Designing a nanobody against a CapF C-terminal domain protein

A site made mostly of loops, where prolines and isoleucines lie beside aspartates, poses a mixed chemical problem: a binder must cover nonpolar surface without stranding charges or backbone groups. The target here is a Micromonosporaceae protein containing the C-terminal domain of the capsular polysaccharide assembling protein CapF. All structures and effects described are computed, not measured.

Target sequence: MTPGFEITVEAEAGDPRGLAHSVSPKALAELGGVADVHLMTVVPGAVRGNHAHARKWEILAALHSDEWELHWCEPGGAPQHRTFTGRGSVTVMVPPFVAHAVRNTGAADLTLTTLSPVAYDIDDPDIIPAPLT

Starting nanobody: QVQLVESGGGLVQPGGSLRLSCAASGFPFSDYMINWYRQVPGQGLEWVTSIYVKDNTIYADSVKGRFTVSRDNPKSTVSLQMNSLKPEDTGVYYCMANDVGSFTDFHWGQGTQVTVSS

Co-folded model of the target and the binder:
Amino acid sequence: MTPGFEITVEAEAGDPRGLAHSVSPKALAELGGVADVHLMTVVPGAVRGNHAHARKWEILAALHSDEWELHWCEPGGAPQHRTFTGRGSVTVMVPPFVAHAVRNTGAADLTLTTLSPVAYDIDDPDIIPAPLT
Amino acid sequence: QVQLVESGGGLVQPGGSLRLSCAASGFPFSDYMINWYRQVPGQGLEWVTSIYVKDNTIYADSVKGRFTVSRDNPKSTVSLQMNSLKPEDTGVYYCMANDVGSFTDFHWGQGTQVTVSS
């Protein structure tokens, strides 16, 4: 069975120091290597993404302490979204051609990390714009 | 005011060619990716091709080898050369410009009709 778009909400118990998130060995194996890692924040009201990749798979890992939305659209499908609330962590496995965006609807910064099997190349960025939100 | 205006659409027989143009104004054109989409009857909006700020290009599999996108930054224009046209290429073709930083600034044209039919 070929892996596809997948959202995994991590079972986790925070402690007084905060949250920790581990991307599973299974997800890393399905990604097929990691040559690029981006760590970023999404401030309240902001959107990141609004694109798909023509060739590469990507993992999105989110640490959140307030409300945010994941938006996506599979090829040939209808746009979808899912709202996450409270404190938590989420891993999203994104195949090629699946449009995706992250929107911070909360009052706190959202921490987002992306993992890719291919280093970013400004001359061949592998990005197709796909406005979702 | 930002504007994108497509032109060059029309009726053409299968196997024929058309050259679409997208004229842009009101934004720093050379800093933007330019994209072509098409609305095919009975199907949603379909991505066709993109040209990046450094002129590298990417094409949908359905048009690869038949379509060529190019840009002219001094004239703020993008062209789409469409060869070996097929009836399934029929649709309204839109150009869209987006920034390459945050992907938050998307500008669409009004579209130009391409009809491929005997």

Numbering is sequential along each chain, not by an antibody scheme. In the starting model, binder Met33, Asn35, Met96, Asn98 and Phe103 surround target Pro129, whose backbone is hydrogen-bonded by framework Tyr37. Each variant is built on, and compared with, the best design so far.

1. Phe106→Tyr adds a hydroxyl to a CDR3 ring resting on target Asn50 and Pro131. With this mutation in place, predicted binding falls, and Phe106 stays. Tyr106 only grazes target Gly49, while binder Lys54 loses its salt bridge and Asn98 and Phe103 leave target Pro129. In this setting, the hydroxyl may shift the whole pose.

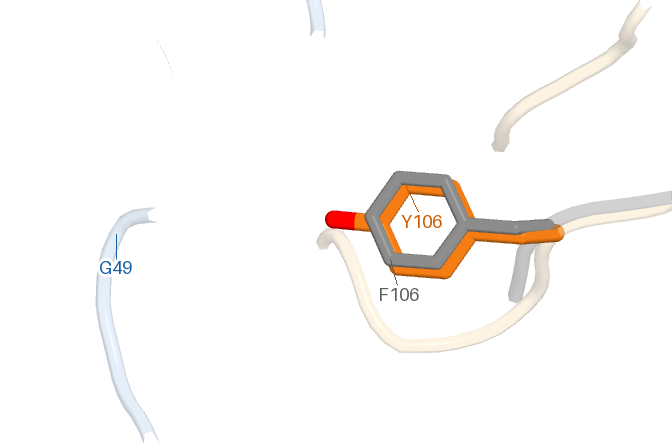
Phe106→Tyr near target Gly49, with the old binder laid onto the new pose; old side chains are gray, new ones orange and target residues blue. In every panel, a dashed line is a polar contact in that particular model; the text follows the consensus of the predictions, so the two can differ.

2. Asn35→Trp/Ile58→Thr changes a CDR1 residue touching target Pro129 and a CDR2 residue touching target Ala54. In the model, the binder appears to bind much less tightly, and both mutations are dropped. No reliable pose emerges. Tryptophan may crowd the proline, but the two effects cannot be separated.

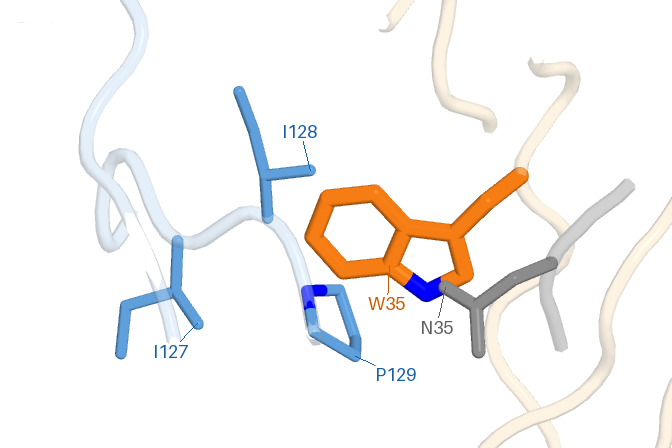
Asn35→Trp beside target Ile127, Ile128 and Pro129.

3. Phe106→Ile puts a branched side chain in place of the ring on target Asn50 and Pro131. The variant is predicted to lose affinity and is set aside. Its placement is uncertain; a flat ring probably covers the proline better.

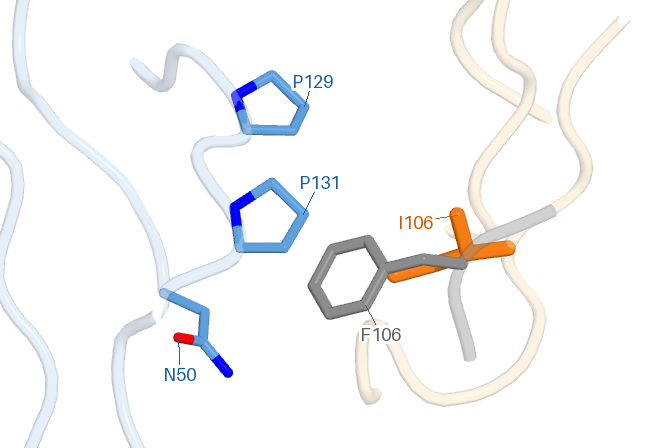
Phe106→Ile with target Asn50, Pro129 and Pro131.

4. Tyr52→Pro/Thr104→Ser replaces a CDR2 tyrosine that lies on target Pro125 and hydrogen-bonds to the Ile127 backbone, along with a CDR3 threonine brushing target Val47. If these mutations are made, predicted binding is far poorer, so neither is kept. No dependable pose results. Proline offers neither aromatic ring nor hydroxyl, a plausible but unisolated cause.

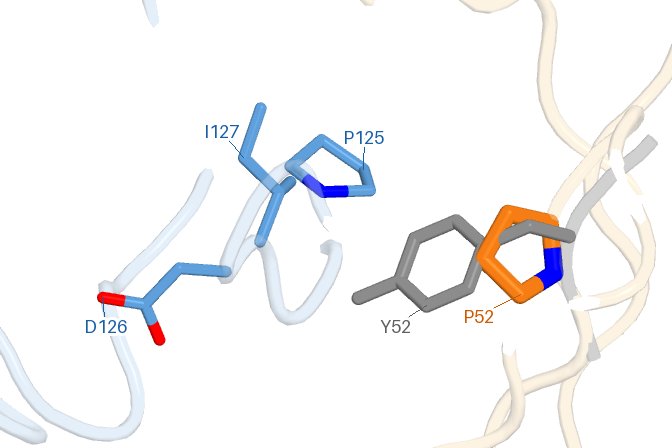
Tyr52→Pro beside target Pro125, Asp126 and Ile127.

5. Tyr52→Glu/Ile58→Phe alters the binder's contacts with target Pro125, Ile127 and Ala54. The variant probably binds much worse, by prediction, and is discarded. The model cannot place it confidently. Glutamate may be repelled by the target's aspartates, and phenylalanine may fit poorly too.

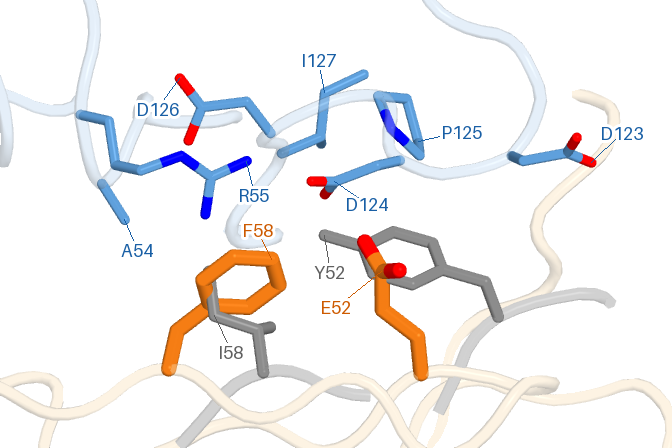
Tyr52→Glu/Ile58→Phe with target Ala54, Arg55 and the stretch from Asp123 to Ile127.

6. Ile58→Met changes only the CDR2 residue against target Ala54. With methionine in place, predicted binding rises, making this the best design so far. Met58 lies against target Asp126 and Ile127, probably because its longer, flexible chain reaches surface that isoleucine cannot.

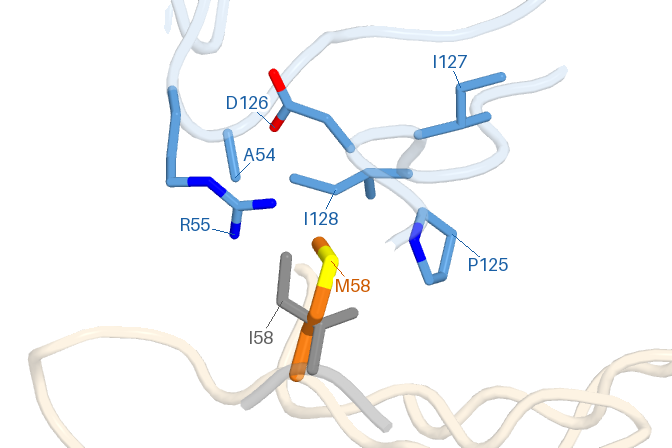
Ile58→Met with target Ala54, Asp126, Ile127 and Ile128.

7. Thr104→Ile/Phe106→Ser exchanges the CDR3 residues that graze target Val47 and cover Asn50 and Pro131. The modelled binder appears to hold the target far less tightly, and the pair is rejected. Its pose is unresolved. Losing the ring could explain this, although Ile104 may contribute.

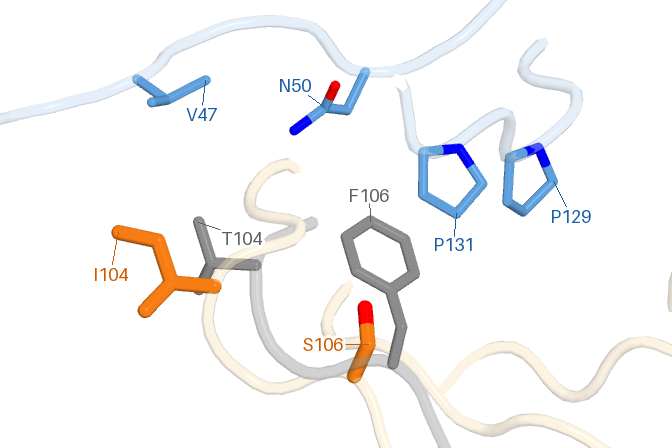
Thr104→Ile/Phe106→Ser with target Val47, Asn50, Pro129 and Pro131.

8. Asn35→Met/Met96→Tyr enlarges a CDR1 and a CDR3 residue, both touching target Pro129. The variant is expected to lose a great deal of affinity and goes no further. No trustworthy pose is found, perhaps because together they overfill the space around the proline.

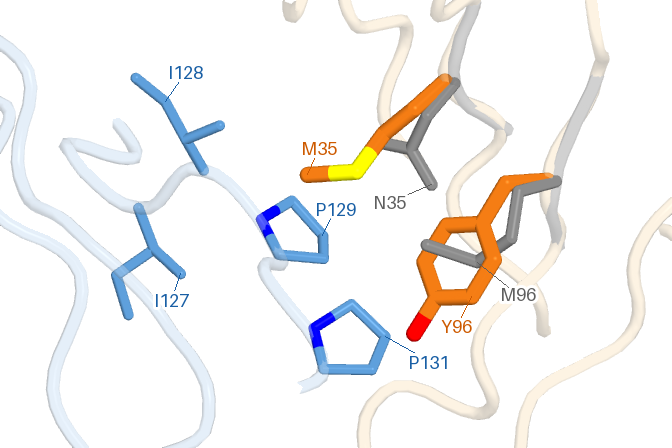
Asn35→Met/Met96→Tyr laid onto the earlier design's pose, with target Ile127, Ile128, Pro129 and Pro131.

9. Asn98→Phe makes a small polar CDR3 contact with target Pro129 aromatic. If this mutation alone is made, computed binding is much poorer, so it is not adopted. The model settles on no clear pose. Rings often pack well on proline, but this one may lack room among its present neighbours.

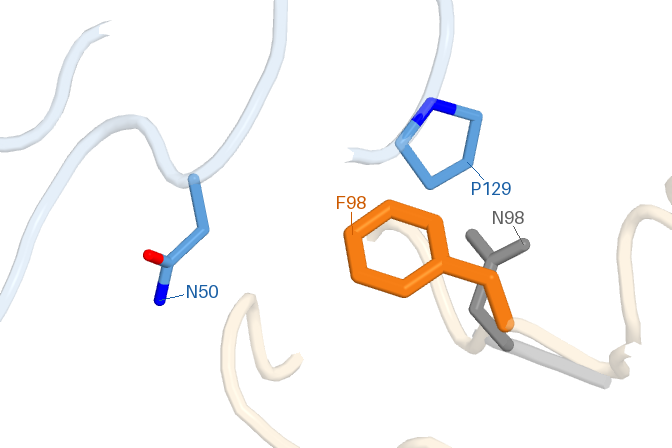
Asn98→Phe with target Asn50 and Pro129.

10. Tyr52→Trp enlarges the ring that sits on target Pro125 and bonds to the Ile127 backbone. The prediction is that this variant probably binds worse, and Tyr52 remains. Trp52 still covers Pro125 but bonds to the backbone of target Ile122 instead, suggesting that the position of the hydrogen bond matters.

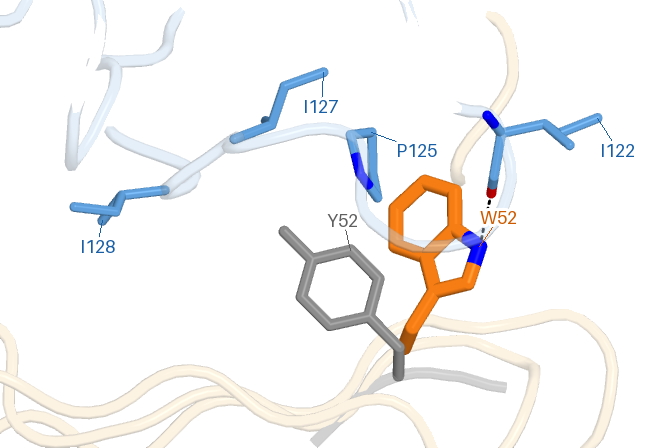
Tyr52→Trp with target Ile122, Pro125, Ile127 and Ile128.

11. Asn98→Phe/Phe103→Ser changes two CDR3 residues on target Pro129, the second of which also touches Ile127. With both in place, predicted binding rises, and this becomes the best design so far. Phe98 meets Pro129, while Ser103 lies against target Val47 and Arg48 and hydrogen-bonds through its backbone to Asn50. Binder Lys54, Asn56 and Met58 gain contacts with target Asp123, Asp124 and Ala54, respectively. Only Ser103 distinguishes this from variant 9, so removing one ring probably makes room for the other.

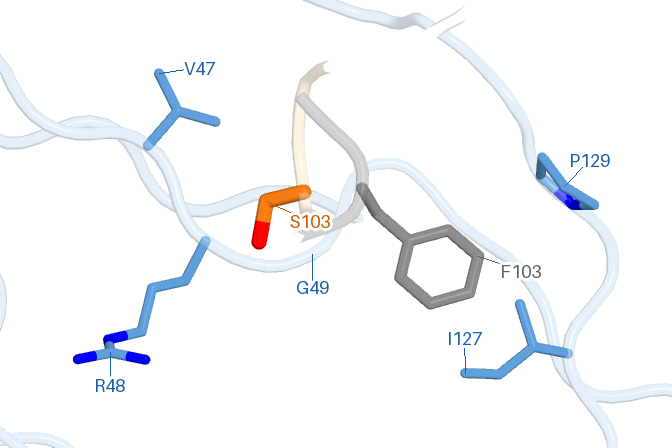
Phe103→Ser with target Val47, Arg48, Gly49, Ile127 and Pro129.

12. Asn56→Gly/Phe106→Tyr removes a CDR2 side chain hydrogen-bonded to target Asp124 and modifies the ring now touching target Asn50, Pro129 and Pro131. The binder appears to bind more tightly in the model, and both mutations are carried forward. Gly56 merely brushes target Asp123. Tyr106 rests on Pro131, which binder Met96 gains and framework Trp108 loses. These contacts do not explain the gain. Given variant 1, either glycine outweighs a cost of tyrosine or the altered surroundings suit it.

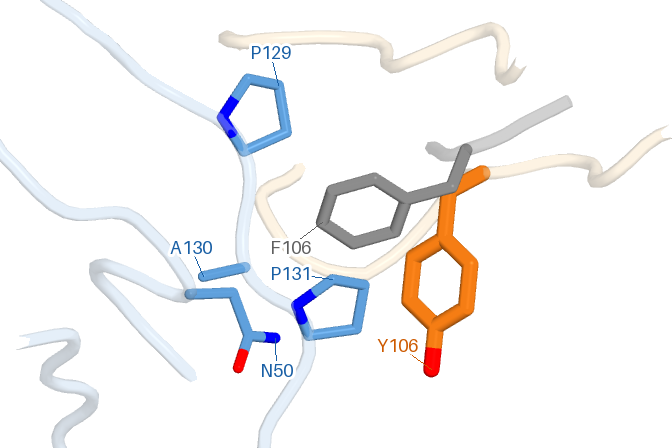
Phe106→Tyr with target Asn50, Pro129, Ala130 and Pro131.

13. Lys54→Arg/Val100→Leu lengthens a CDR2 residue that now only skims target Ile122 and Asp123, and a CDR3 residue that skims target Ile127. The variant is predicted to gain affinity and becomes the best design so far. Arg54 packs against Ile122 and forms a salt bridge with Asp123, while Leu100 settles on Ile127. Extra reach plausibly helps both, though neither is tested alone.

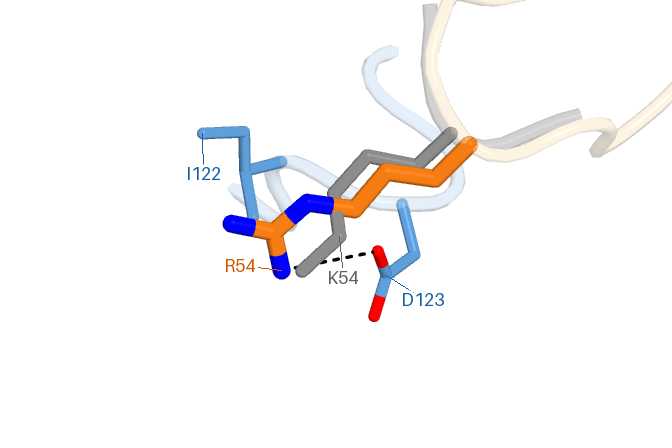
Lys54→Arg with target Ile122 and Asp123.

14. Arg54→Asp reverses the binder's charge beside target Ile122 and Asp123. If this mutation is made, binding is expected to be far poorer, so arginine stays. Asp54 sits close to target Asp123, and binder Met33 loses target Ile127. Repulsion in place of a salt bridge is the likely cause.

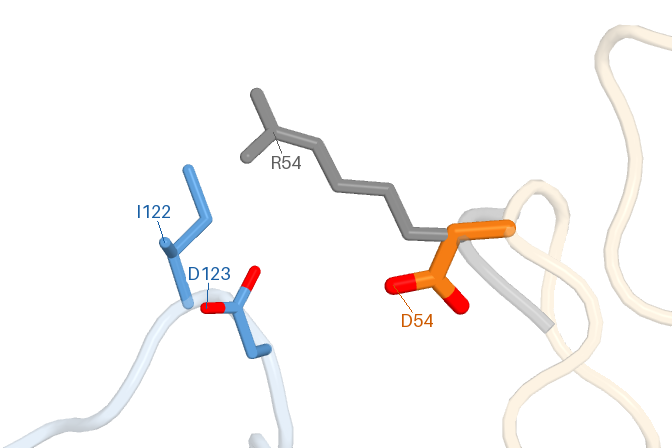
Arg54→Asp with target Ile122 and Asp123.

15. Phe98→Lys/Ser103→Tyr replaces the ring on target Pro129 and the serine that now touches target Arg48 and hydrogen-bonds with Gly49 and Asn50. By prediction, the variant probably binds far worse, and it is abandoned. No convincing pose emerges. Lysine may bury a charge against proline, and tyrosine may be too bulky for the serine's place.

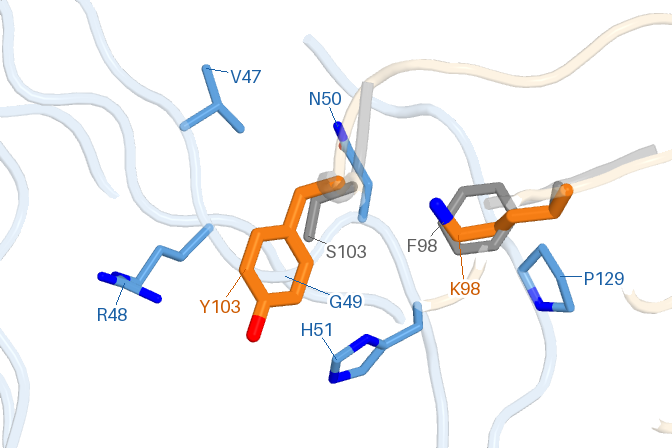
Phe98→Lys/Ser103→Tyr with target Val47 through His51 and Pro129.

16. Tyr52→Phe/Tyr106→Thr removes the hydroxyl from the residue bonded to the target's Ile127 backbone, and the ring from the residue on target Pro131. With these in place, predicted binding falls sharply, and both tyrosines are retained. Phe52 touches target Asp124 and Pro125 without the hydrogen bond, and Thr106 hardly reaches Pro131. Binder Trp47 and Met58 lose target Phe97 and Ala54, respectively. Either mutation could have loosened the interface.

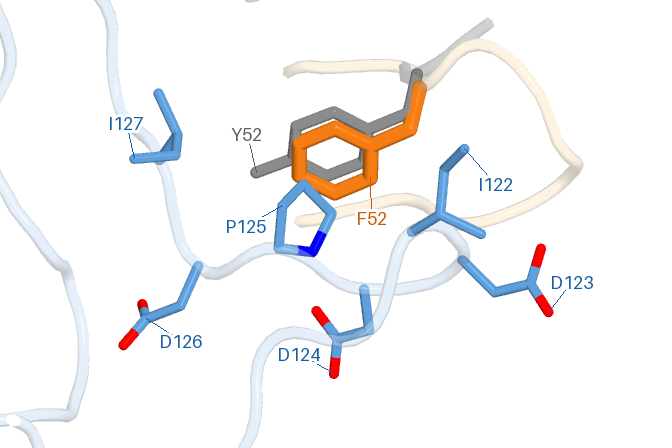
Tyr52→Phe with the target stretch from Ile122 to Ile127.

17. Ser103→Arg/Tyr106→Leu changes the binder residues against target Arg48, Gly49 and Asn50 and against Pro131. The modelled binder appears to bind much less tightly, and neither mutation is kept. Arg103 only grazes target His51, Tyr120 and Ile127, and Leu106 makes no lasting contact. Binder Met33, Met96 and Thr104 lose target Ile127, Pro131 and Val47, respectively. Added bulk and a missing ring may together unseat CDR3.

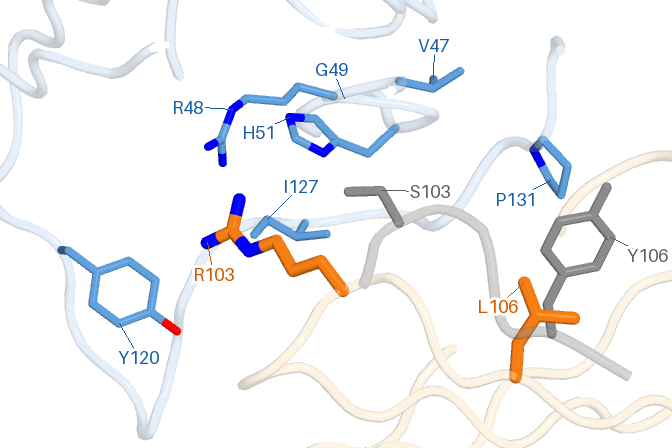
Ser103→Arg/Tyr106→Leu with target Val47, Arg48, Gly49, His51, Tyr120, Ile127 and Pro131.

The best design overall is variant 13, which carries Lys54→Arg/Asn56→Gly/Ile58→Met/Asn98→Phe/Val100→Leu/Phe103→Ser/Phe106→Tyr. Its interface is modelled with confidence, and it is predicted to bind far better than the starting nanobody.

Final sequence: QVQLVESGGGLVQPGGSLRLSCAASGFPFSDYMINWYRQVPGQGLEWVTSIYVRDGTMYADSVKGRFTVSRDNPKSTVSLQMNSLKPEDTGVYYCMAFDLGSSTDYHWGQGTQVTVSS

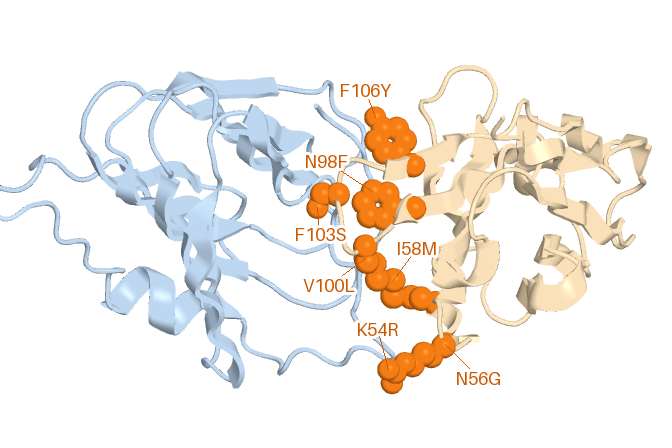
The whole final complex, with the target pale blue, the binder pale orange and side chains that differ from the start as orange spheres.

The predictions favor a binder that wraps the target's stretch from Ile122 to Pro131. Target Pro129 is central, enclosed by binder Met33, Asn35, Met96 and Phe98, with Tyr37 bonding to its backbone. The ring at binder position 98 is favored when paired with a small serine at 103, which bonds to target Gly49 and Asn50. Position 106 does best with an aromatic ring on target Pro131, and position 52 with tyrosine, which both covers target Pro125 and bonds to the Ile127 backbone. The preferred model also has positively charged Arg54 facing target Asp123, flexible Met58 and framework Trp47 against target Ile128, and nonpolar Leu100 on target Ile127. The predictions argue against a negative charge near the target's aspartates, crowding around Pro129, replacing Tyr52 and removing the ring at 106, although several of these lessons rest partly on paired mutations.